The target is an SCP2 domain-containing protein from Anaerolinea.

Target sequence: MQVQSEKFWRVEEIMQEPEKNQITQILLQAFQPEKAGGIKAVIQVELSGMNGGNYYLRIENGHLEGGEGRVEKPHLTLVSDMQTLMDILQKKSDPMNAFFQGRLQVKGDMGLAMKLIQVFKNPWS

Starting minibinder sequence: MSESRSERRFERRLARIERRIAHHPGGEVFRRRMRRLADYYLEHGPTEEALEEVMEIIMEGARKLEQ

In silico complex, binder last:
Amino acid sequence: MQVQSEKFWRVEEIMQEPEKNQITQILLQAFQPEKAGGIKAVIQVELSGMNGGNYYLRIENGHLEGGEGRVEKPHLTLVSDMQTLMDILQKKSDPMNAFFQGRLQVKGDMGLAMKLIQVFKNPWS
Amino acid sequence: MSESRSERRFERRLARIERRIAHHPGGEVFRRRMRRLADYYLEHGPTEEALEEVMEIIMEGARKLEQ
């Protein structure tokens, strides 16, 4: 499955959930398929605060899919507030610094978490 | 070269960082997160190169905590 899976979203779905759409767009733009090879994983993302929620990411053979909701047995759960995630994705904050400061919590496979940080790095690095 | 040489050096460097940050307000959280990251690398058969890379990440984080 290619990055183009987002392009099949209906306009009505996008317009109904603007913040979810913005998060999905940022994640797709930050995703580096060439660094995700060999990863087959389901990641739970829990965002606290106003407009937060539960989201999941599925990576398989260089493809990224995402959706809203909780998954039963994720390989990894990432917990942060919305602002912390946005700052990381927009390269305003270093994810390792957020982790050391406790603003980004990691539950589960630490090795996968380290790979994901590199998989979602800003392309100019 | 024994497996424990680079690991012992890595552990000594971690201990020095822990002492440097012990008095900072965020030092306890940093120490726990640092130890978890370090333990993962030590458990998964680290190369000397991998240990040096993660040490650089840890040292940069400690530097930012101290600023």

None of these binders has been made or tested, and all structures and binding effects are computed predictions.

## Trial 1: Y40R

Y40R probably brings a large loss in affinity relative to the template, the best design so far and here the starting one. Tyr40, in the binder's second helix, packs against target Met110 and Gly111. With arginine, the model finds no reliable binding arrangement. A flexible, charged chain is presumably a poor substitute for a flat ring on this surface.

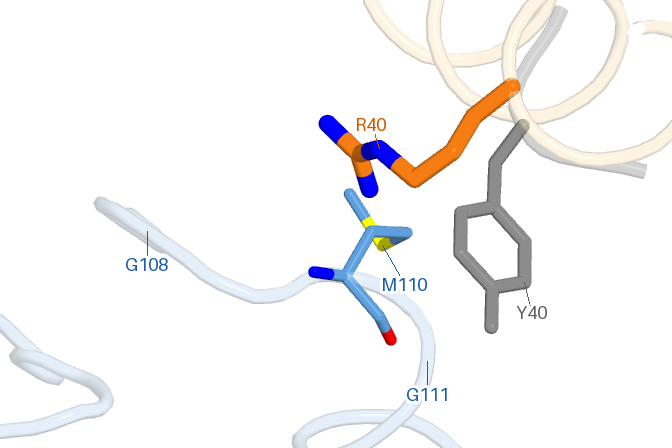
Y40R, overlaid on the template's pose near target Gly108, Met110 and Gly111, with the old side chain gray, the new one orange and target residues blue. Each close-up shows one of several predicted models, with close polar atoms joined by dashes; the text goes by what most predictions agree on, which may be fewer bonds.

## Trial 2: F30M, R36Q, Y40M, E53Y

With F30M, R36Q, Y40M and E53Y, predicted binding falls steeply. In the template, Phe30 rests on target Phe100, Arg36 hydrogen-bonds to the target's Val106 backbone and lies against its Met110, and Glu53 makes no lasting contact. The variant has no dependable pose. Losing the rings at 30 and 40 is a plausible cause, but the edits cannot be separated.

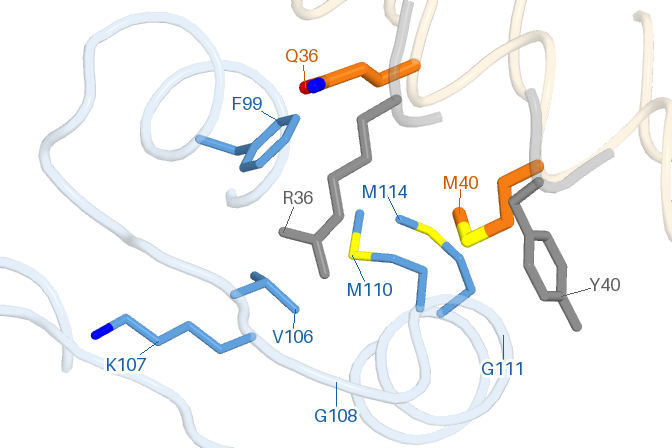
Y40M and R36Q near target Phe99, Val106, Met110 and Gly111.

## Trial 3: R33M

Under R33M, computed affinity moves sharply downward. Binder Arg33, in helix 2, packs against target Phe99 and Phe100 and hydrogen-bonds to the backbone of Phe99 and Leu104. Methionine offers a long nonpolar chain but cannot donate those bonds, which may explain why the variant cannot be placed reliably.

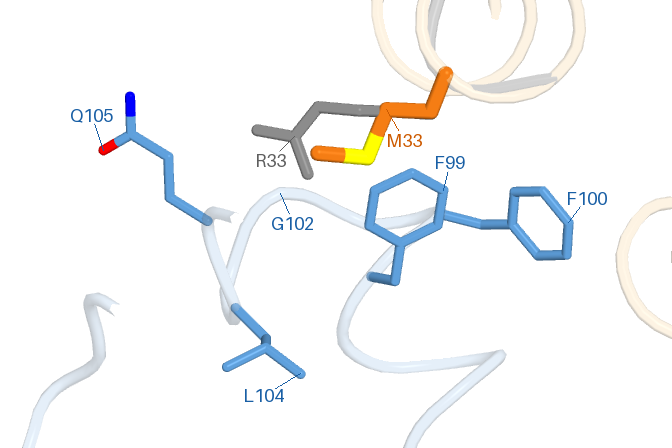
R33M, overlaid on the template's pose near target Phe99, Phe100 and Leu104.

## Trial 4: L37I

Relative to the template, L37I is predicted to make a far poorer binder. Leu37, one turn further along helix 2, meets target Met110 and Met114, whereas the variant has no convincing pose. Isoleucine is similarly hydrophobic but branches nearer the backbone, so shape probably matters here.

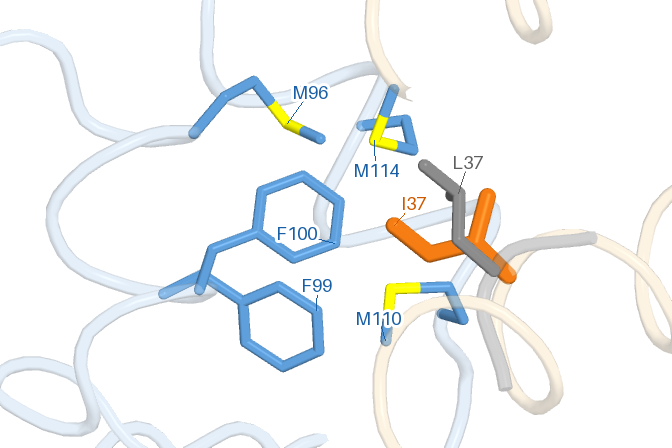
L37I near target Phe100, Met110 and Met114.

## Trial 5: V29A

Modelled binding by the V29A variant trails the template's by a wide margin. Binder Val29, in helix 2, only grazes target Phe100, Gln101 and Gly102, and alanine loses that touch. Binder Arg33 also trades its hydrogen bond to the target's Leu104 backbone for one to Phe100. Valine may help position the arginine, although these small changes hardly explain so large an effect.

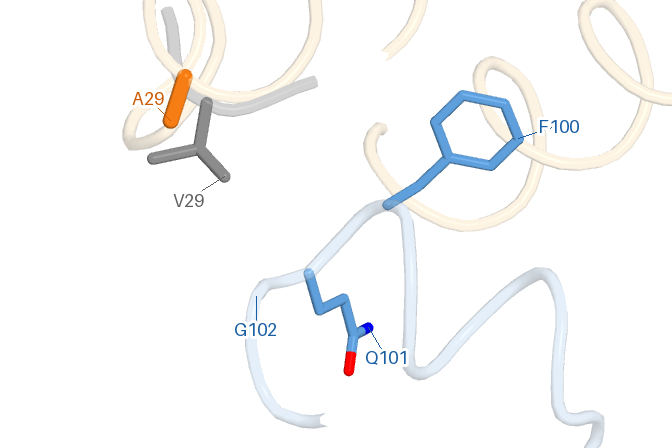
V29A near target Phe100, Gln101 and Gly102.

## Trial 6: A50T

A50T probably gives a gain in affinity. Position 50 lies in the binder's third helix, and neither alanine nor threonine holds a contact with the target, so the contacts offer no explanation. The A50T variant becomes the template.

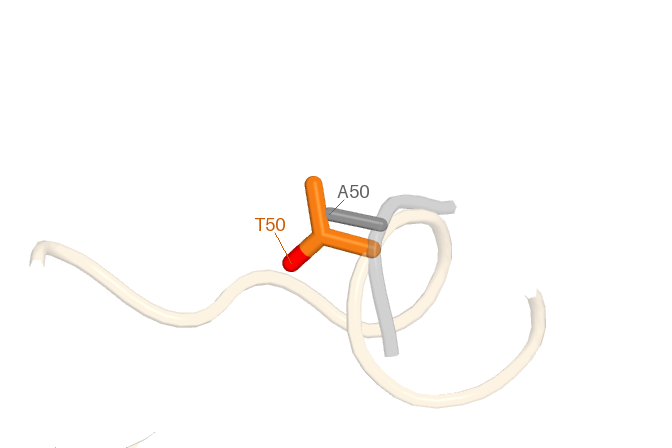
A50T, with no target residue close enough to show.

## Trial 7: R36F, L37I, Y41D, I57K

For R36F, L37I, Y41D and I57K together, the predicted direction is steeply downward, and no reliable pose remains. Phenylalanine cannot reproduce Arg36's hydrogen bonds, now to the backbone of target Val106 and Gly108. Charges replace binder Tyr41, which skims target Met114, and Ile57, which packs from helix 3 against target Met96 and Phe100. Each could be costly, and L37I was already unfavorable alone.

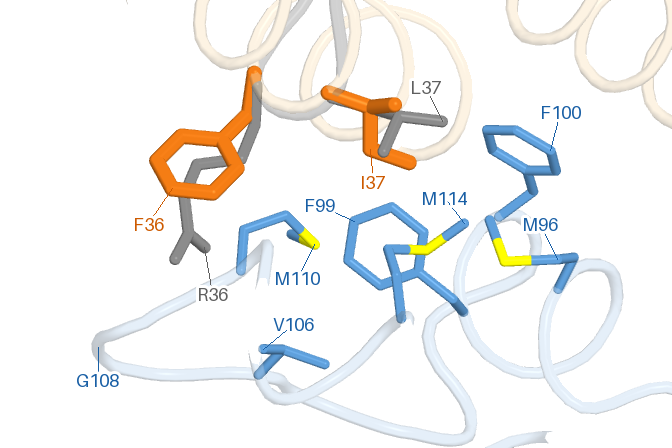
L37I and R36F, overlaid on the template's pose near target Phe100, Val106, Gly108 and Met110.

## Trial 8: S2P, E28P, R36Q, G45D

Under S2P, E28P, R36Q and G45D, computed affinity moves upward. Binder loop positions 2 and 45 and helix 2 position 28 have no persistent target contact before or after. Gln36 keeps arginine's contacts with target Val106 and Met110, gives up the Gly108 bond and adds packing against Phe99. Binder Tyr41 now settles against target Met114, while binder Lys64 stops packing against target Asn97.

No edit can be credited individually, but R36Q is evidently tolerated in this setting, despite its presence in trial 2. All four edits enter the template.

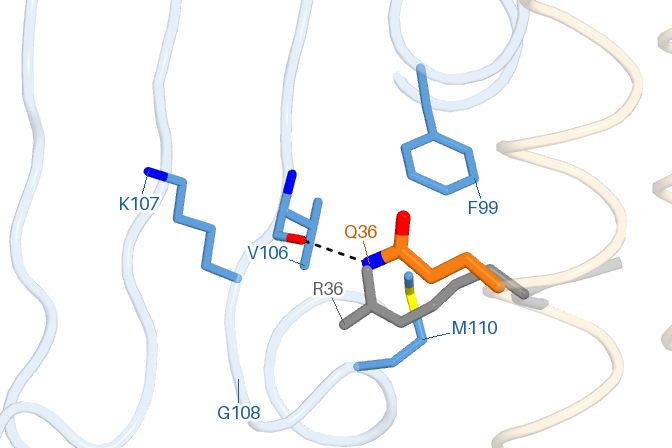
R36Q near target Phe99, Val106, Gly108 and Met110.

## Trial 9: M34F

M34F yields a binder predicted to be roughly equivalent to the template. Methionine and phenylalanine at this helix 2 position both just brush target Phe100, so the ring adds no evident packing. The template keeps Met34.

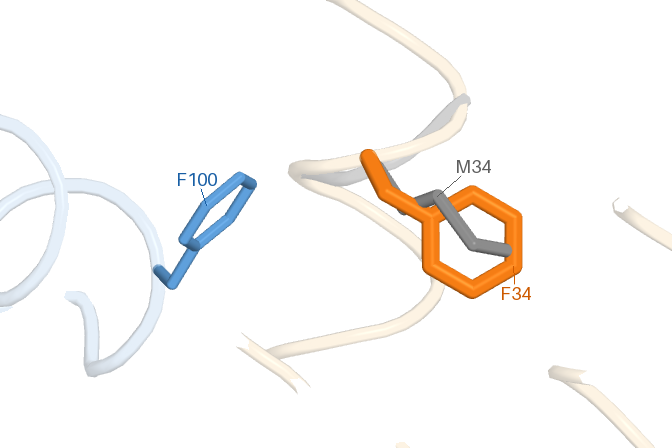
M34F beside target Phe100.

## Trial 10: Q36M

Predicted binding by the Q36M variant falls short of the template's. Methionine still packs against target Phe99 but loses the Val106 hydrogen bond and the Met110 contact. Since it is about as long as glutamine, the missing amide is the likely cause.

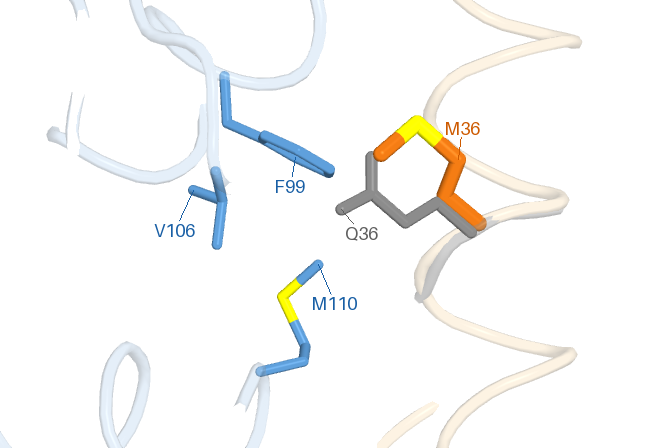
Q36M near target Phe99, Val106 and Met110.

## Trial 11: Q36V

Q36V probably means a loss in affinity. Valine likewise retains only the contact with target Phe99. Short and nonpolar, it cannot hydrogen-bond to the Val106 backbone, and packing on Phe99 alone appears insufficient.

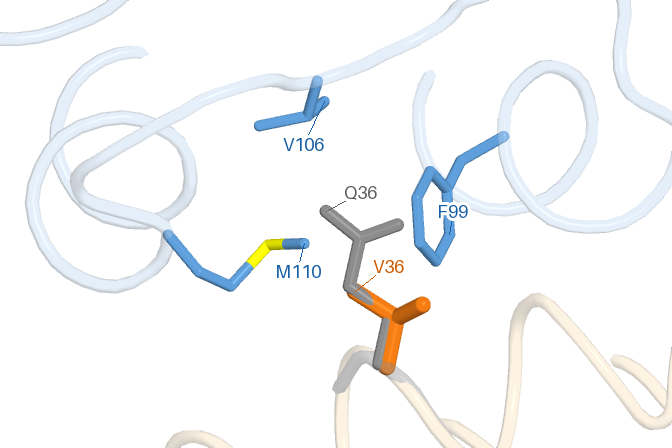
Q36V near target Phe99, Val106 and Met110.

## Trial 12: Q36N

With Q36N, modelled binding turns sharply downward. Asparagine keeps the amide but is one methylene shorter, and it holds none of glutamine's target contacts. The series suggests that binder position 36 needs both reach and a hydrogen-bonding tip. Gln36 stays.

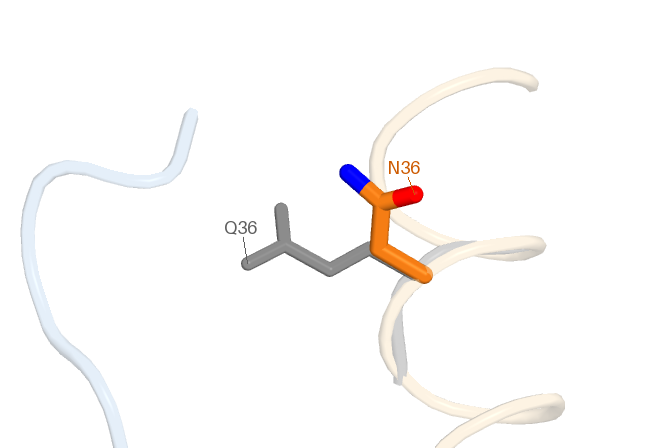
Q36N, with the old binder overlaid on the new pose and no target residue close enough to show.

## Trial 13: R33A, E43R, E60R, G61N

Under R33A, E43R, E60R and G61N, expected affinity drops greatly, and the model cannot settle on a pose. Alanine removes Arg33's backbone bonds and its packing, which in this template includes target Gln105. Binder Glu43 and Glu60 have no stable target contacts to lose, and Gly61 only skims target Phe100. Trial 3 makes R33A the leading suspect, though the others may contribute.

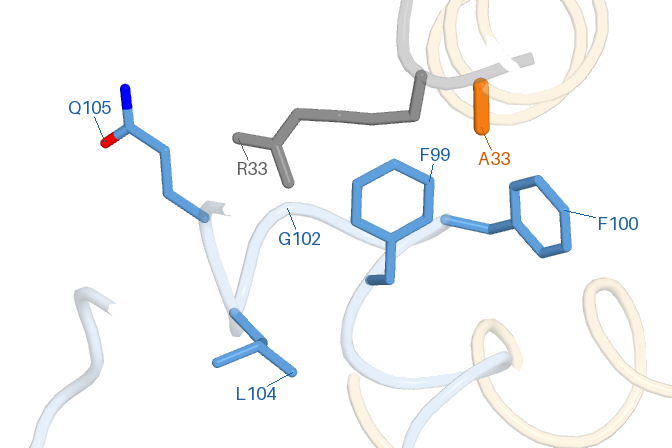
R33A, overlaid on the template's pose near target Phe99, Phe100, Leu104 and Gln105.

## Trial 14: V29T, R33N, G61P, K64R

Relative to the template, V29T, R33N, G61P and K64R make a much weaker predicted binder. Thr29 preserves valine's light contacts, and Arg64 preserves lysine's salt bridge to target Asp94. Asn33 packs against target Phe99 and Phe100 and bonds to their backbone, but no longer reaches Leu104 or Gln105. Pro61 loses the touch on Phe100 and may distort helix 3.

Binder Phe30 and Met34 gain packing on target Gln101 and Phe100, respectively, while Leu37 loses target Met110. As in trial 5, loss of the Leu104 bond accompanies the decline, although no single cause is isolated.

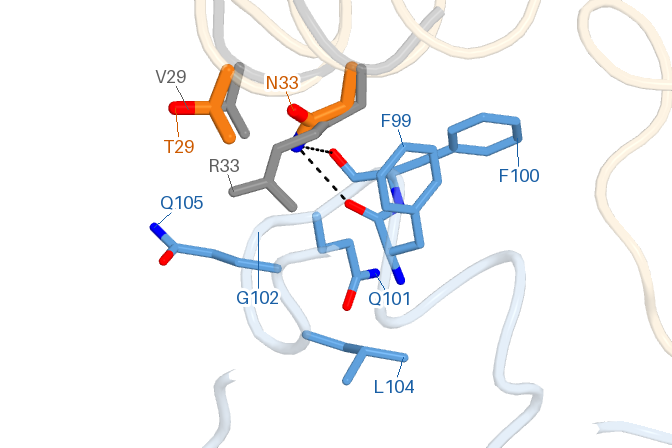
R33N and V29T near target Phe99, Phe100, Gln101 and Leu104.

## Trial 15: K64D

Computed binding by the K64D variant resembles the template's. Binder Lys64, in helix 3, forms a salt bridge with target Asp94, whereas aspartate packs against and hydrogen-bonds to target Asn97. The salt bridge therefore seems replaceable. The template is unchanged.

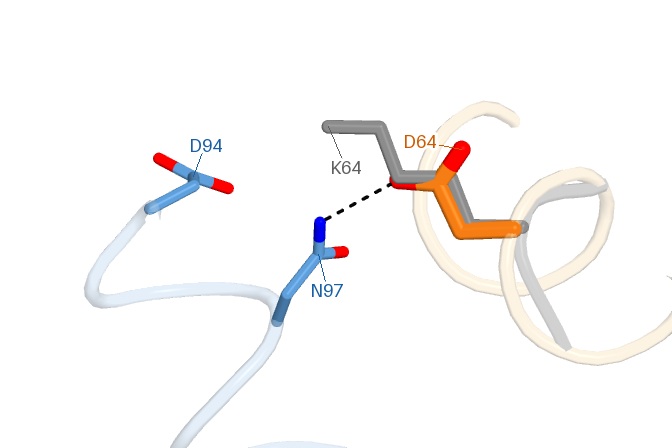
K64D near target Asp94 and Asn97.

## Trial 16: K64R

K64R probably makes no real difference to affinity. Arginine keeps the positive charge and the salt bridge to target Asp94, and adds packing against Asn97 without apparent benefit. Lys64 stays.

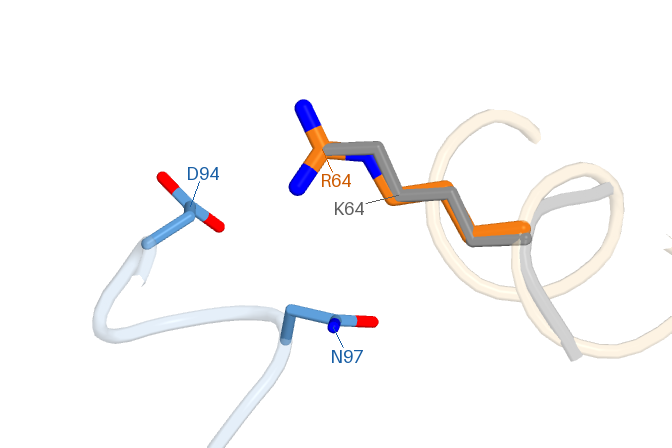
K64R near target Asp94 and Asn97.

## What the target favors

The best design is that of trial 8, carrying S2P, E28P, R36Q, G45D and A50T. It has a confidently modelled interface and is predicted to bind far better than the starting design.

Final sequence: MPESRSERRFERRLARIERRIAHHPGGPVFRRRMRQLADYYLEHDPTEETLEEVMEIIMEGARKLEQ

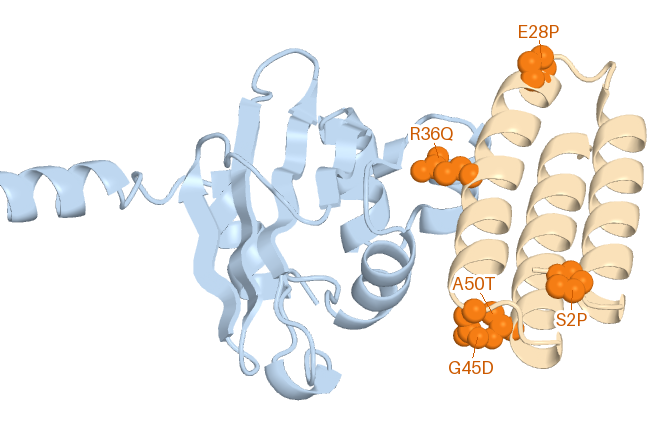
The final complex, with the target pale blue, the binder pale orange and side chains that differ from the start as orange spheres.

The predictions favor a binder that covers the target's hydrophobic patch while hydrogen-bonding to the backbone beside it. Helix 2 does most of this. Position 33 favors arginine, which reaches the backbone of target Phe99 and Leu104. Position 36 favors a long polar side chain, such as glutamine, that reaches target Val106. Position 37 favors leucine against target Phe100 and Met110, and position 40 favors tyrosine, which lies on target Met110 and Gly111 and now also hydrogen-bonds to Asp109.

Binder Phe30, Tyr41 and Ile57 complete the packing over target Met96, Phe100 and Met114, although none was changed alone. Binder positions 34 and 64 tolerate the substitutions tried, and threonine is preferred to alanine at 50 for reasons the contacts do not reveal. The predictions argue against nonpolar or shortened side chains at 33 and 36, isoleucine at 37, arginine at 40, and trimming Val29 to alanine, however marginal its contacts look.